Side-chain replacements in an antibody Fv against tRNA-specific adenosine deaminase

The target was tRNA-specific adenosine deaminase from Enterobacterales, possibly one domain of it: MNNDIYWMKYTLKIAMLAKNSGEIPVGAVIIKNNKIISYGYNNSIKKNDPTAHAEIIALRKAGKYLKNYRLLNTTMYVTLEPCLMCFGAIVISRISRLVFGTYNKKYNKKYNKIGMFINLLKIYNINHKLKVRPGILIKESKNIIKNFFSVKRKKK

The starting antibody Fv was: VH: QVQLVQSGAEVKKPGASVKVSCKVSGYTSTTNELHWVRQAPGKGLEWMGGFEAYSEKFIYAQKFQGRVTMTEDTSTDTAYMELSSLRSEDTAVYYCATIDLEKLLLNALDPWGQGTLVTVSS VL: QSVVTQPPSVSAAPGQKVTISCSGSSSDFDSYLVSWYQQLPGTAPKLLIYDNDKRPSGIPDRFSGSKSGTSATLGITGLQTGDEADYYCGTLDADTDEWVFGGGTKLTVL

The two are predicted to dock like this:
């Protein structure tokens, strides 16, 4: 869908909110019927909650908004490839489509591969139930994280 | 509370350049984006460009590409828009305005400066 | 290509309701977030509505926004003579990566 760039730009703006709290700048947005039903950004440090990832926050809010633990016919946008924890949460949530920005290098040790997320979908034989579109605004998504760690290293 | 105060009106000749300033007070976050919009007399609003926070780059409307330069001086909290090779069609009120990410106004401009009239005449 | 269109003028009597439309020429407009601005004579624009239907703090609830398909609508109830202004819709066009404003609608309160 041509609107994936539009929503990923929105999601990059959400990610900037995490930066202000000293969090790794990752954002997530969930769309249903061209409407924003929830968003989240990394908040693990501020909440003292190792599971308070952008994806988890967005999924919980979407469930409350829809009054349904199944998030049918929704698309999640996230600036960074979801981690192993968020992979499980996303699969269980029954979202229809995932769009992500940059790959998580810590999980992409398989050379020139489709990334951890898509590889896990194939291993568990569920790639036909969840459509994944990687690399949307990949340079911008990578740079927001790179710039965050560059500033922290220069902190005086 | 963010407030935007712009430089005073200017009269320029065709072919000259103009540099409009926008002083920001209450600026509390690097995530806020300053954008420039102009309005010719009796006409509508026209976006010229602005700062894109996540890329840390200025983005310009295609119409003004090559004639406009936008800068920010963080030591004085002042943004600048410079438009070169002025023509009579560039006569307009030039506004600065913000996208306030902290208020989740991600696709809206609020607040606006008071405007700067630039008149291009021979 | 997303071009947004507004009627050039609308009018209504004090106390009445008026609506102002903002129409996108592209089906992609259906997903775009629309903002609305009031420009009183001789002043800068002021944000009335963002994200299609949300009001910033300080905007009275007689101003409302909605969006359906390729059309966004600003609603004003309980019209006052002070509402006489130009009204603009705005959105970010994903195809051009540029902000786009409607041509403006002049509201006259008779």
């Amino acid at each position: 869908m041509n609107n994936d760039i539009y929503w990923m730009k929105y999601t990059l703006k959400i990610a900037m909110l995490a930066k202000n709290s000293g969090e790794i700048p990752v954002g997530a947005v969930i769309i249903k019927n061209n409407k924003i039903i929830s968003y989240g950004y990394n908040n693990s440090i501020k909440k003292n909650d190792p599971t308070a990832h952008a994806e988890i926050i967005a999924l919980r809010k979407a469930g409350k908004y829809l009054k349904n633990y199944r998030l049918l016919n929704t698309t999640m946008y996230v600036t960074l490839e979801p981690c192993l924890m968020c992979f499980g949460a996303i699969v269980i949530s029954r979202i229809s489509r995932l769009v992500f920005g940059t790959y998580n290098k810590k999980y992409n040790k398989k050379y020139n591969k489709i990334g951890m997320f898509i590889n896990l979908l194939k291993i568990y034989n569920i790639n036909h139930k969840l459509k994944v579109r990687p690399g949307i605004l990949i340079k911008e998504s990578k740079n927001i994280i790179k710039n965050f760690f560059s500033v922290k290293r220069k902190k005086k | 509370q963010v407030q935007l105060v712009q430089s005073g009106a200017e009269v320029k000749k065709p072919g000259a350049s103009v540099k409009v300033s926008c002083k920001v007070s209450g600026y509390t976050s690097t995530t806020n984006e300053l954008h420039w919009v102009r309005q010719a007399p009796g006409k509508g609003l026209e976006w010229m460009g602005g700062f894109e926070a996540y890329s840390e780059k200025f983005i310009y409307a295609q119409k003004f590409q090559g004639r406009v330069t936008m800068t920010e001086d963080t030591s004085t909290d002042t943004a600048y828009m410079e438009l070169s090779s002025l023509r009579s069609e560039d006569t307009a009120v030039y506004y600065c305005a913000t996208i306030d990410l902290e208020k989740l106004l991600l696709n809206a401009l609020d607040p606006w400066g008071q405007g700067t009239l630039v008149t291009v005449s021979s | 290509q997303s071009v947004v269109t507004q009627p050039p003028s609308v009018s209504a009597a004090p106390g009445q309701k008026v609506t102002i439309s903002c129409s996108g020429s592209s089906s992609d407009f259906d997903s775009y977030l629309v903002s609305w601005y009031q420009q009183l004579p001789g002043t800068a624009p002021k944000l009335l509505i963002y994200d299609n239907d949300k009001r910033p703090s300080g905007i009275p609830d007689r101003f409302s926004g909605s969006k359906s398909g390729t059309s966004a609508t600003l609603g004003i109830t309980g019209l006052q003579t002070g509402d006489e202004a130009d009204y603009y819709c705005g959105t970010l066009d994903a195809d051009t990566d540029e902000w786009v404003f409607g041509g403006g609608t002049k509201l006259t309160v008779l």

The site centered on a helical stretch of the target from N2 to N20, with nearby N34, I36, Y39 and E140. The light chain initially lay around Y6 and W7, and the heavy chain mostly between Y10 and N20. All structures and outcomes here came from building and evaluating computer models, and nothing was measured. Binder residues are labelled heavy-chain or light-chain, and the rest belong to the target. Numbering runs sequentially along each chain and follows no antibody scheme.

Round 1 made light-chain L33S and L92G. Light-chain L33, in CDR-L1, had rested against target W7, Y10 and I36 and hydrogen-bonded to Y6 through its backbone, while light-chain L92, in CDR-L3, had only grazed Y6. The variant ranked far lower than the start and was dropped. It could not be placed reliably on the target. Stripping a hydrophobic side chain from that aromatic patch was a likely cause, although the glycine may also have loosened its loop.

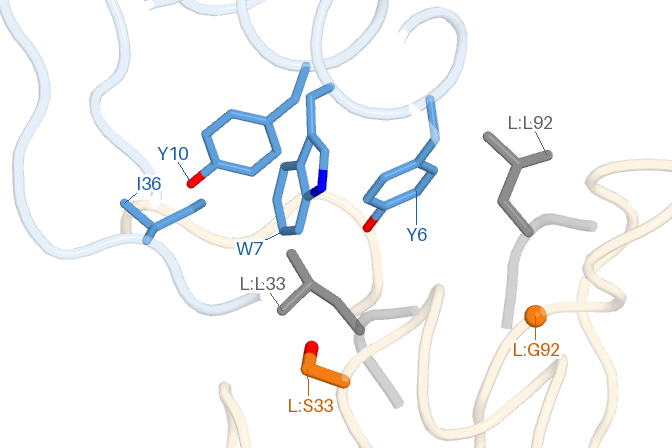
Light-chain L33S and L92G beside target Y6, W7, Y10 and I36, with old side chains in gray, new ones in orange and target residues in blue. These views use one predicted model apiece and draw its polar contacts as dashes; some don't hold up in repeat predictions, and the text doesn't count them.

Round 2 paired heavy-chain L106Y with light-chain S31G. The leucine, in CDR-H3, had sat among target Y10, K13 and I14, with a backbone hydrogen bond to K13. The serine, in CDR-L1, had hydrogen-bonded to N3 and touched N34. Predicted binding was far weaker, and the starting design stayed. No dependable pose emerged. The tyrosine may have been too bulky for the leucine's space, but its effect could not be separated from the loss of the serine.

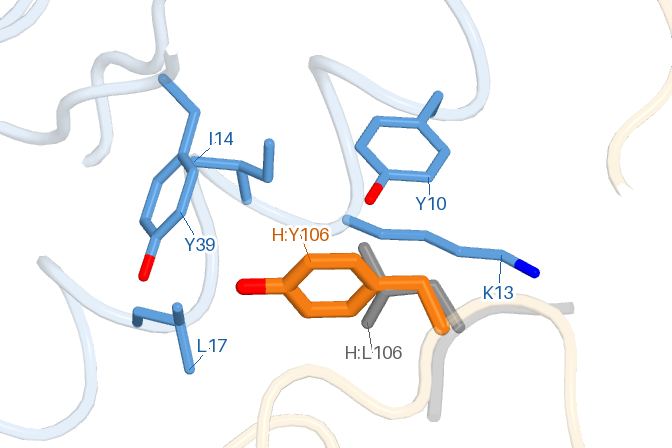
Heavy-chain L106Y with target Y10, K13, I14, L17 and Y39.

Round 3 tried heavy-chain Y54V and light-chain D28S. The tyrosine, in CDR-H2, had stretched across target L12, K13, M16 and E140, whereas the aspartate had just brushed N2 and N3. The pair was expected to hurt binding greatly and was discarded. The modelled arrangement was too uncertain for contacts to be read. A short valine probably could not cover the surface that the ring had spanned.

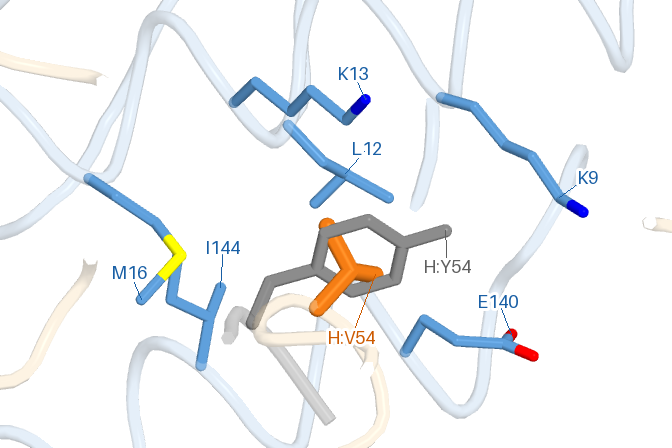
Heavy-chain Y54V with target L12, K13, M16 and E140.

Round 4 combined heavy-chain S29Y and light-chain D97K. The CDR-H1 serine had hydrogen-bonded to target N20, and the CDR-L3 aspartate had formed a salt bridge with K9. Predicted binding was about unchanged, so the start remained the best design so far. The tyrosine found no consistent partner, the lysine lay against the like-charged K9, and heavy-chain T31 lost its hydrogen bond to N20. New contacts may have compensated: heavy-chain T30 bonded to N20, heavy-chain E33 formed a salt bridge with K13, and the backbone of light-chain A94 bonded to K9.

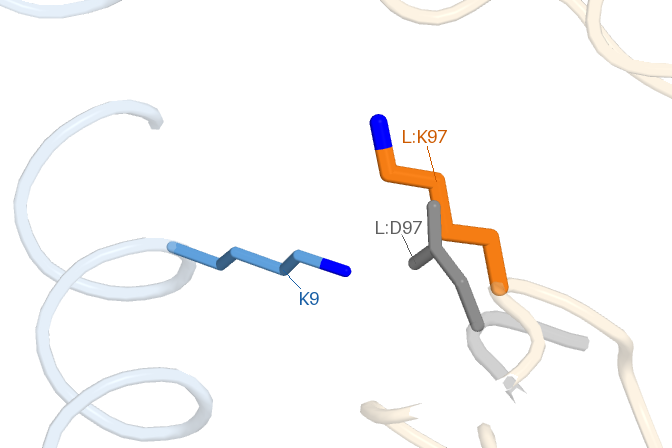
Light-chain D97K with target K9.

Round 5 introduced light-chain D30E and L92Y. The aspartate, in CDR-L1, had hydrogen-bonded to target N34, and the leucine had made only marginal contact with Y6. This design ranked higher and became the best design so far. The tyrosine hydrogen-bonded to K9. The glutamate hardly reached N34, but light-chain S31 picked up a hydrogen bond to it. The gain could have come from the reach toward K9 or the rearrangement around N34, and neither replacement was tested alone.

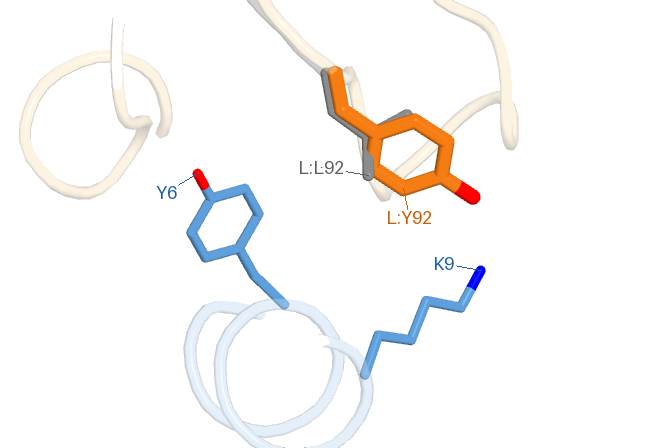
Light-chain L92Y with target Y6 and K9.

Round 6 added heavy-chain A53M and light-chain Y32F to that design. The CDR-H2 alanine had scarcely reached target M16, and the CDR-L1 tyrosine had leaned on Y6. The replacements were predicted to destabilize the complex and were not kept. The methionine packed against M16, the phenylalanine stayed on Y6, and light-chain L33 gained packing with Y6, while heavy-chain L101 came away from K13. These contacts did not clearly explain the decline.

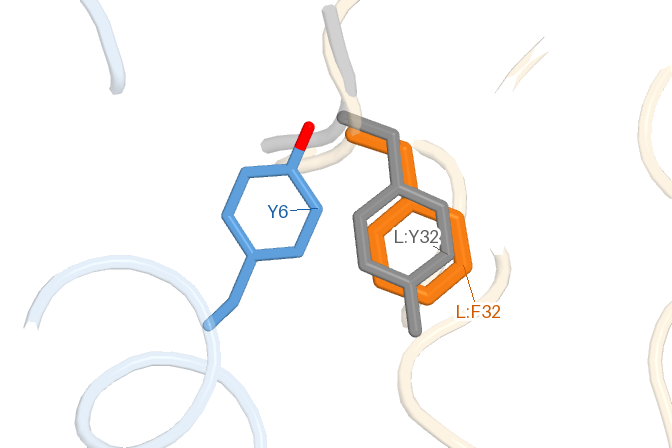
Light-chain Y32F with target Y6.

Round 7 made heavy-chain L106Q and light-chain Y92Q. The leucine had still been nestled against target Y10, K13 and I14, and the tyrosine had held its hydrogen bond to K9. The variant ranked far below the best design so far and was set aside. Heavy-chain Q106 made no lasting contact, and light-chain Q92 only skimmed Y6 and K13. Light-chain D28 gained contact with N2 and light-chain A94 a backbone bond to K9, apparently to little avail. A polar amide was probably a poor substitute for leucine on the largely nonpolar surface around Y10 and I14.

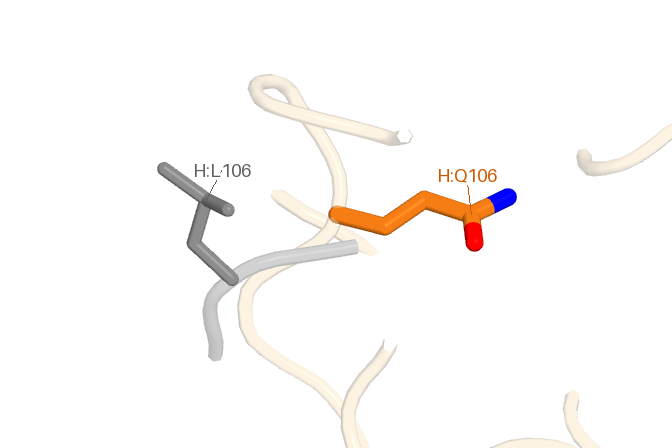
Heavy-chain L106Q, with the earlier binder superimposed on the new pose.

Round 8 tested light-chain Y92F and D97T. Both old residues had engaged target K9, the tyrosine by a hydrogen bond and the aspartate by a salt bridge. The ranking hardly moved, and neither replacement was carried forward. The phenylalanine lay against Y6 and K9, and the threonine touched K9 only lightly. Either the ring's packing made up for the lost bonds, or those bonds were worth little, as is common when water competes for a lysine.

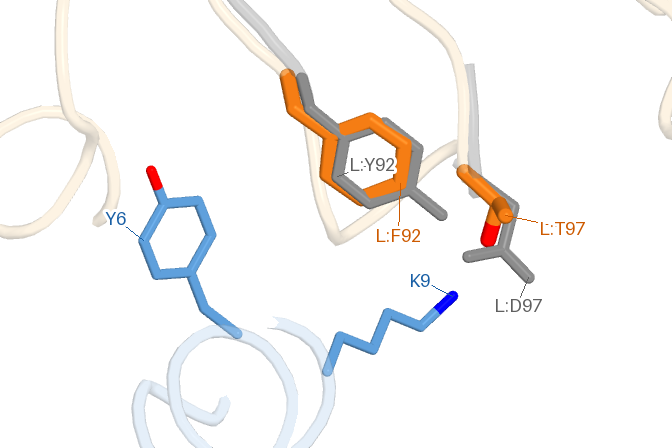
Light-chain Y92F and D97T with target Y6 and K9.

Round 9 brought in heavy-chain A53V and light-chain S31T. The alanine had been at the fringe of target M16, and the serine had hydrogen-bonded to N3 and N34 while resting on N3. Predicted binding was stronger, and both replacements joined the best design so far. The valine packed against M16. The threonine gave up the N34 bond but kept the N3 contacts and added packing with Y6 and W7, and heavy-chain E33 formed a salt bridge with K13. Small branched side chains plausibly filled gaps without crowding their neighbors, which the longer methionine of round 6 may not have managed, though the credit could not be divided.

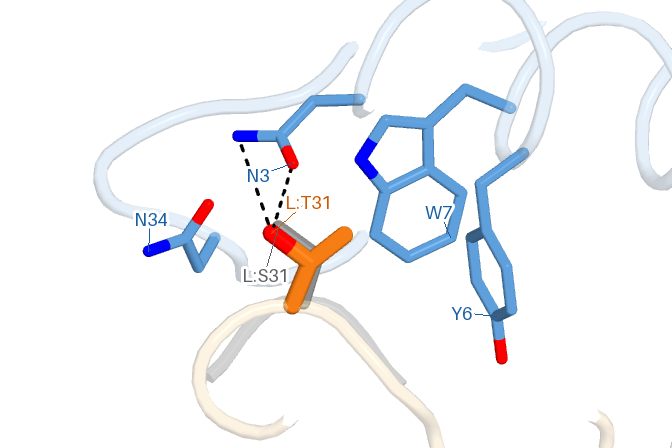
Light-chain S31T with target N3, Y6, W7 and N34.

Round 10 made heavy-chain E56G and light-chain D97N. The glutamate, in CDR-H2, had formed a salt bridge with target K19, and the aspartate another with K9. The pair was expected neither to help nor to hurt appreciably and was not adopted. The glycine had no regular contact, the asparagine hydrogen-bonded to K9, and heavy-chain L101 gained packing with L17. Neither salt bridge appeared essential, which for K9 agreed with rounds 4 and 8.

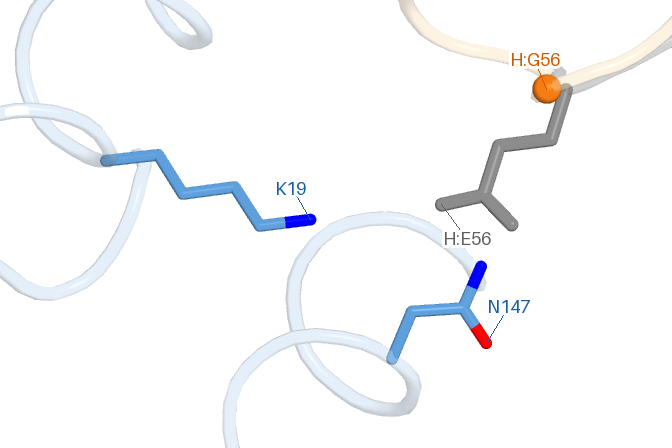
Heavy-chain E56G with target K19 and N147.

Round 11 paired heavy-chain E56W with light-chain L33P. The glutamate had bridged to target K19, and the leucine had lain on W7 and Y10 with its backbone bonded to Y6. The variant was predicted to destabilize the complex severely and was rejected. The tryptophan did not settle on the target, and the proline merely packed against Y6. Heavy-chain L106 also lost its packing with K13, light-chain T31 its packing with Y6, and light-chain Y92 its bond to K9. Since removing the glutamate had been tolerated, proline was the likelier cause. It lacks a backbone NH and restricts loop shape, which could have disturbed the surrounding contacts.

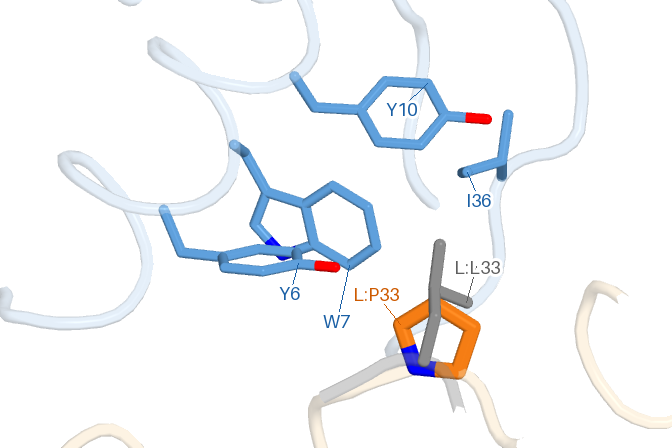
Light-chain L33P with target Y6, W7, Y10 and I36.

Round 12 tried heavy-chain L104V and light-chain Y92T. The CDR-H3 leucine had rested on target Y39, and the tyrosine had by then packed against Y6 and K9 as well as bonding to K9. The variant ranked about level with the best design so far, which was retained. The valine still reached Y39, while the threonine only brushed Y6. A smaller aliphatic side chain seemed sufficient at Y39, and the tyrosine's contacts looked dispensable, casting doubt on them as the explanation for round 5.

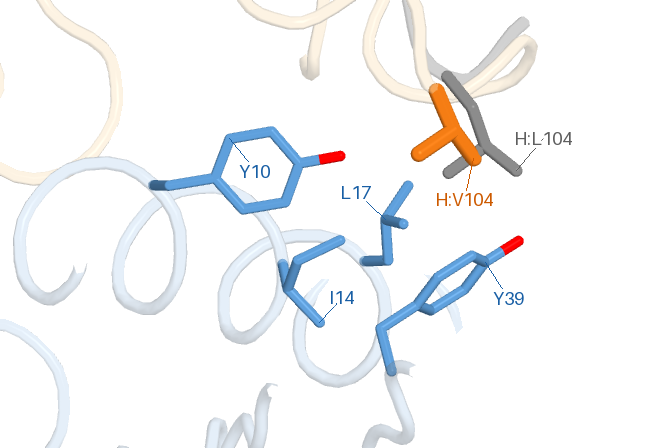
Heavy-chain L104V with target Y10, I14, L17 and Y39.

Round 13 combined heavy-chain Y54R and light-chain Y92W. The first tyrosine had covered target L12, K13, M16 and E140, and the second Y6 and K9. Predicted binding was much weaker, and the pair was dropped. No trustworthy placement was found. Arginine could in principle have paired with E140, but it probably suited neither the nonpolar L12 and M16 nor the positive K13. The bulk of the tryptophan may have contributed too.

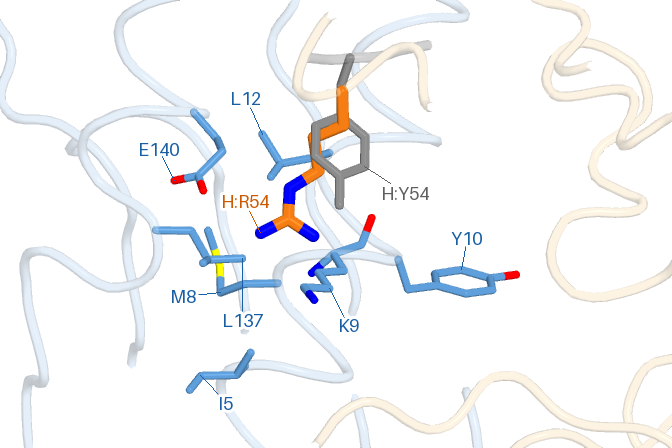
Heavy-chain Y54R, with the variant superimposed on the earlier design's pose, shown with target residues including M8, K9, L12 and E140.

Round 14 made heavy-chain T31Y and Y54L. The CDR-H1 threonine had touched and hydrogen-bonded to target N20, and the tyrosine had spanned L12, K13, M16 and E140. This design ranked lower and was not kept. Heavy-chain Y31 touched N20 without bonding to it, and heavy-chain L54 held L12, K13 and M16 but missed E140. Also gone were the heavy-chain E56 salt bridge to K19, the heavy-chain L106 backbone bond to K13 and the heavy-chain N107 bond to Y6. Leucine seemed to preserve more of the ring's role than valine or arginine had, although each came with a different second replacement.

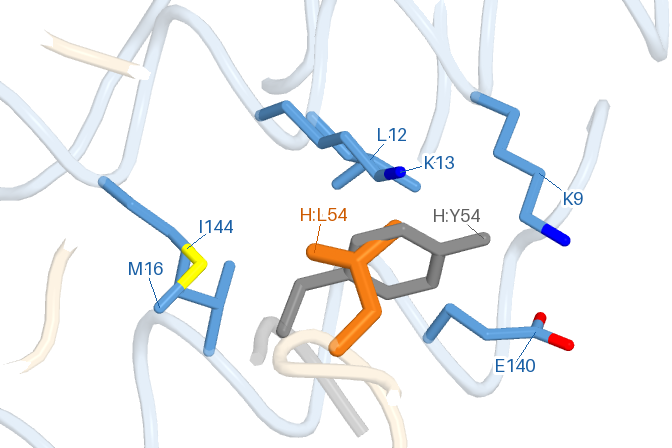
Heavy-chain Y54L with target L12, K13, M16 and E140.

Round 15 introduced heavy-chain E102K and N107F, both in CDR-H3. The glutamate had hydrogen-bonded to target N20, and the asparagine to Y6. The pair was expected to help binding and was carried forward. The lysine only grazed L17 and N20, while the phenylalanine settled against Y6 and Y10. Packing a ring against these tyrosines probably outweighed the lost hydrogen bonds, though an effect of the charge reversal could not be excluded.

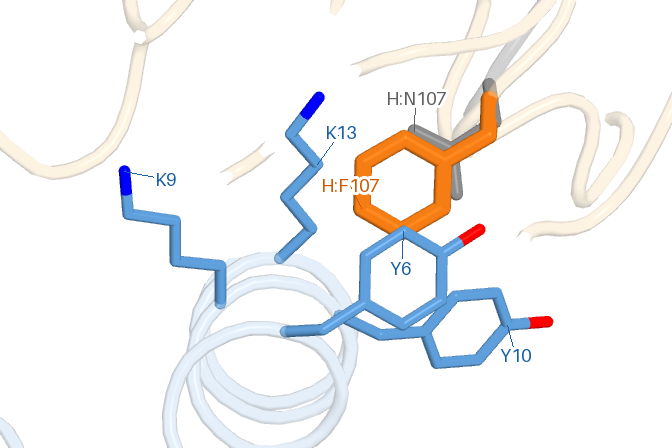
Heavy-chain N107F with target Y6, K9, Y10 and K13.

The round 15 design was the best overall. It carried heavy-chain A53V, E102K and N107F and light-chain D30E, S31T and L92Y, ranked far higher than the start, and had a confidently predicted interface.

Its sequence was: VH: QVQLVQSGAEVKKPGASVKVSCKVSGYTSTTNELHWVRQAPGKGLEWMGGFEVYSEKFIYAQKFQGRVTMTEDTSTDTAYMELSSLRSEDTAVYYCATIDLKKLLLFALDPWGQGTLVTVSS VL: QSVVTQPPSVSAAPGQKVTISCSGSSSDFETYLVSWYQQLPGTAPKLLIYDNDKRPSGIPDRFSGSKSGTSATLGITGLQTGDEADYYCGTYDADTDEWVFGGGTKLTVL

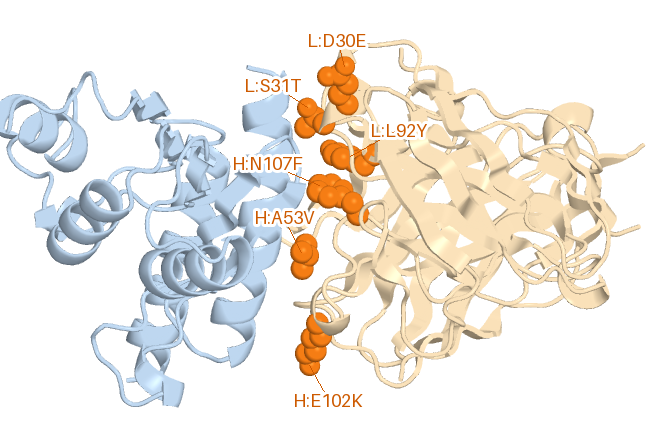
The whole final complex, with the target in pale blue, the binder in pale orange and side chains that differ from the start as orange spheres.

Overall, the predictions favored close hydrophobic and aromatic packing along the target helix. The interface appeared to rest on heavy-chain L106 against Y10, K13 and I14, heavy-chain Y54 across L12, K13, M16 and E140, and light-chain L33 against W7 and Y10 with its backbone bond to Y6. Around that core, the higher-ranking designs had a small branched valine at heavy-chain 53 for M16, a threonine at light-chain 31 for N3, Y6 and W7, and a phenylalanine at heavy-chain 107 for Y6 and Y10. Because replacements always came in pairs, each of these preferences was an inference.

The predictions were more permissive about the salt bridges from heavy-chain 56 and light-chain 97, and accepted leucine or valine at heavy-chain 104 and tyrosine, phenylalanine or threonine at light-chain 92. They disfavored designs with serine or proline at light-chain 33, tyrosine or glutamine at heavy-chain 106, or valine, arginine or leucine at heavy-chain 54, as well as heavy-chain A53M combined with light-chain Y32F. What they favored was keeping the core leucines and tyrosine intact and adding snug nonpolar contact beside them.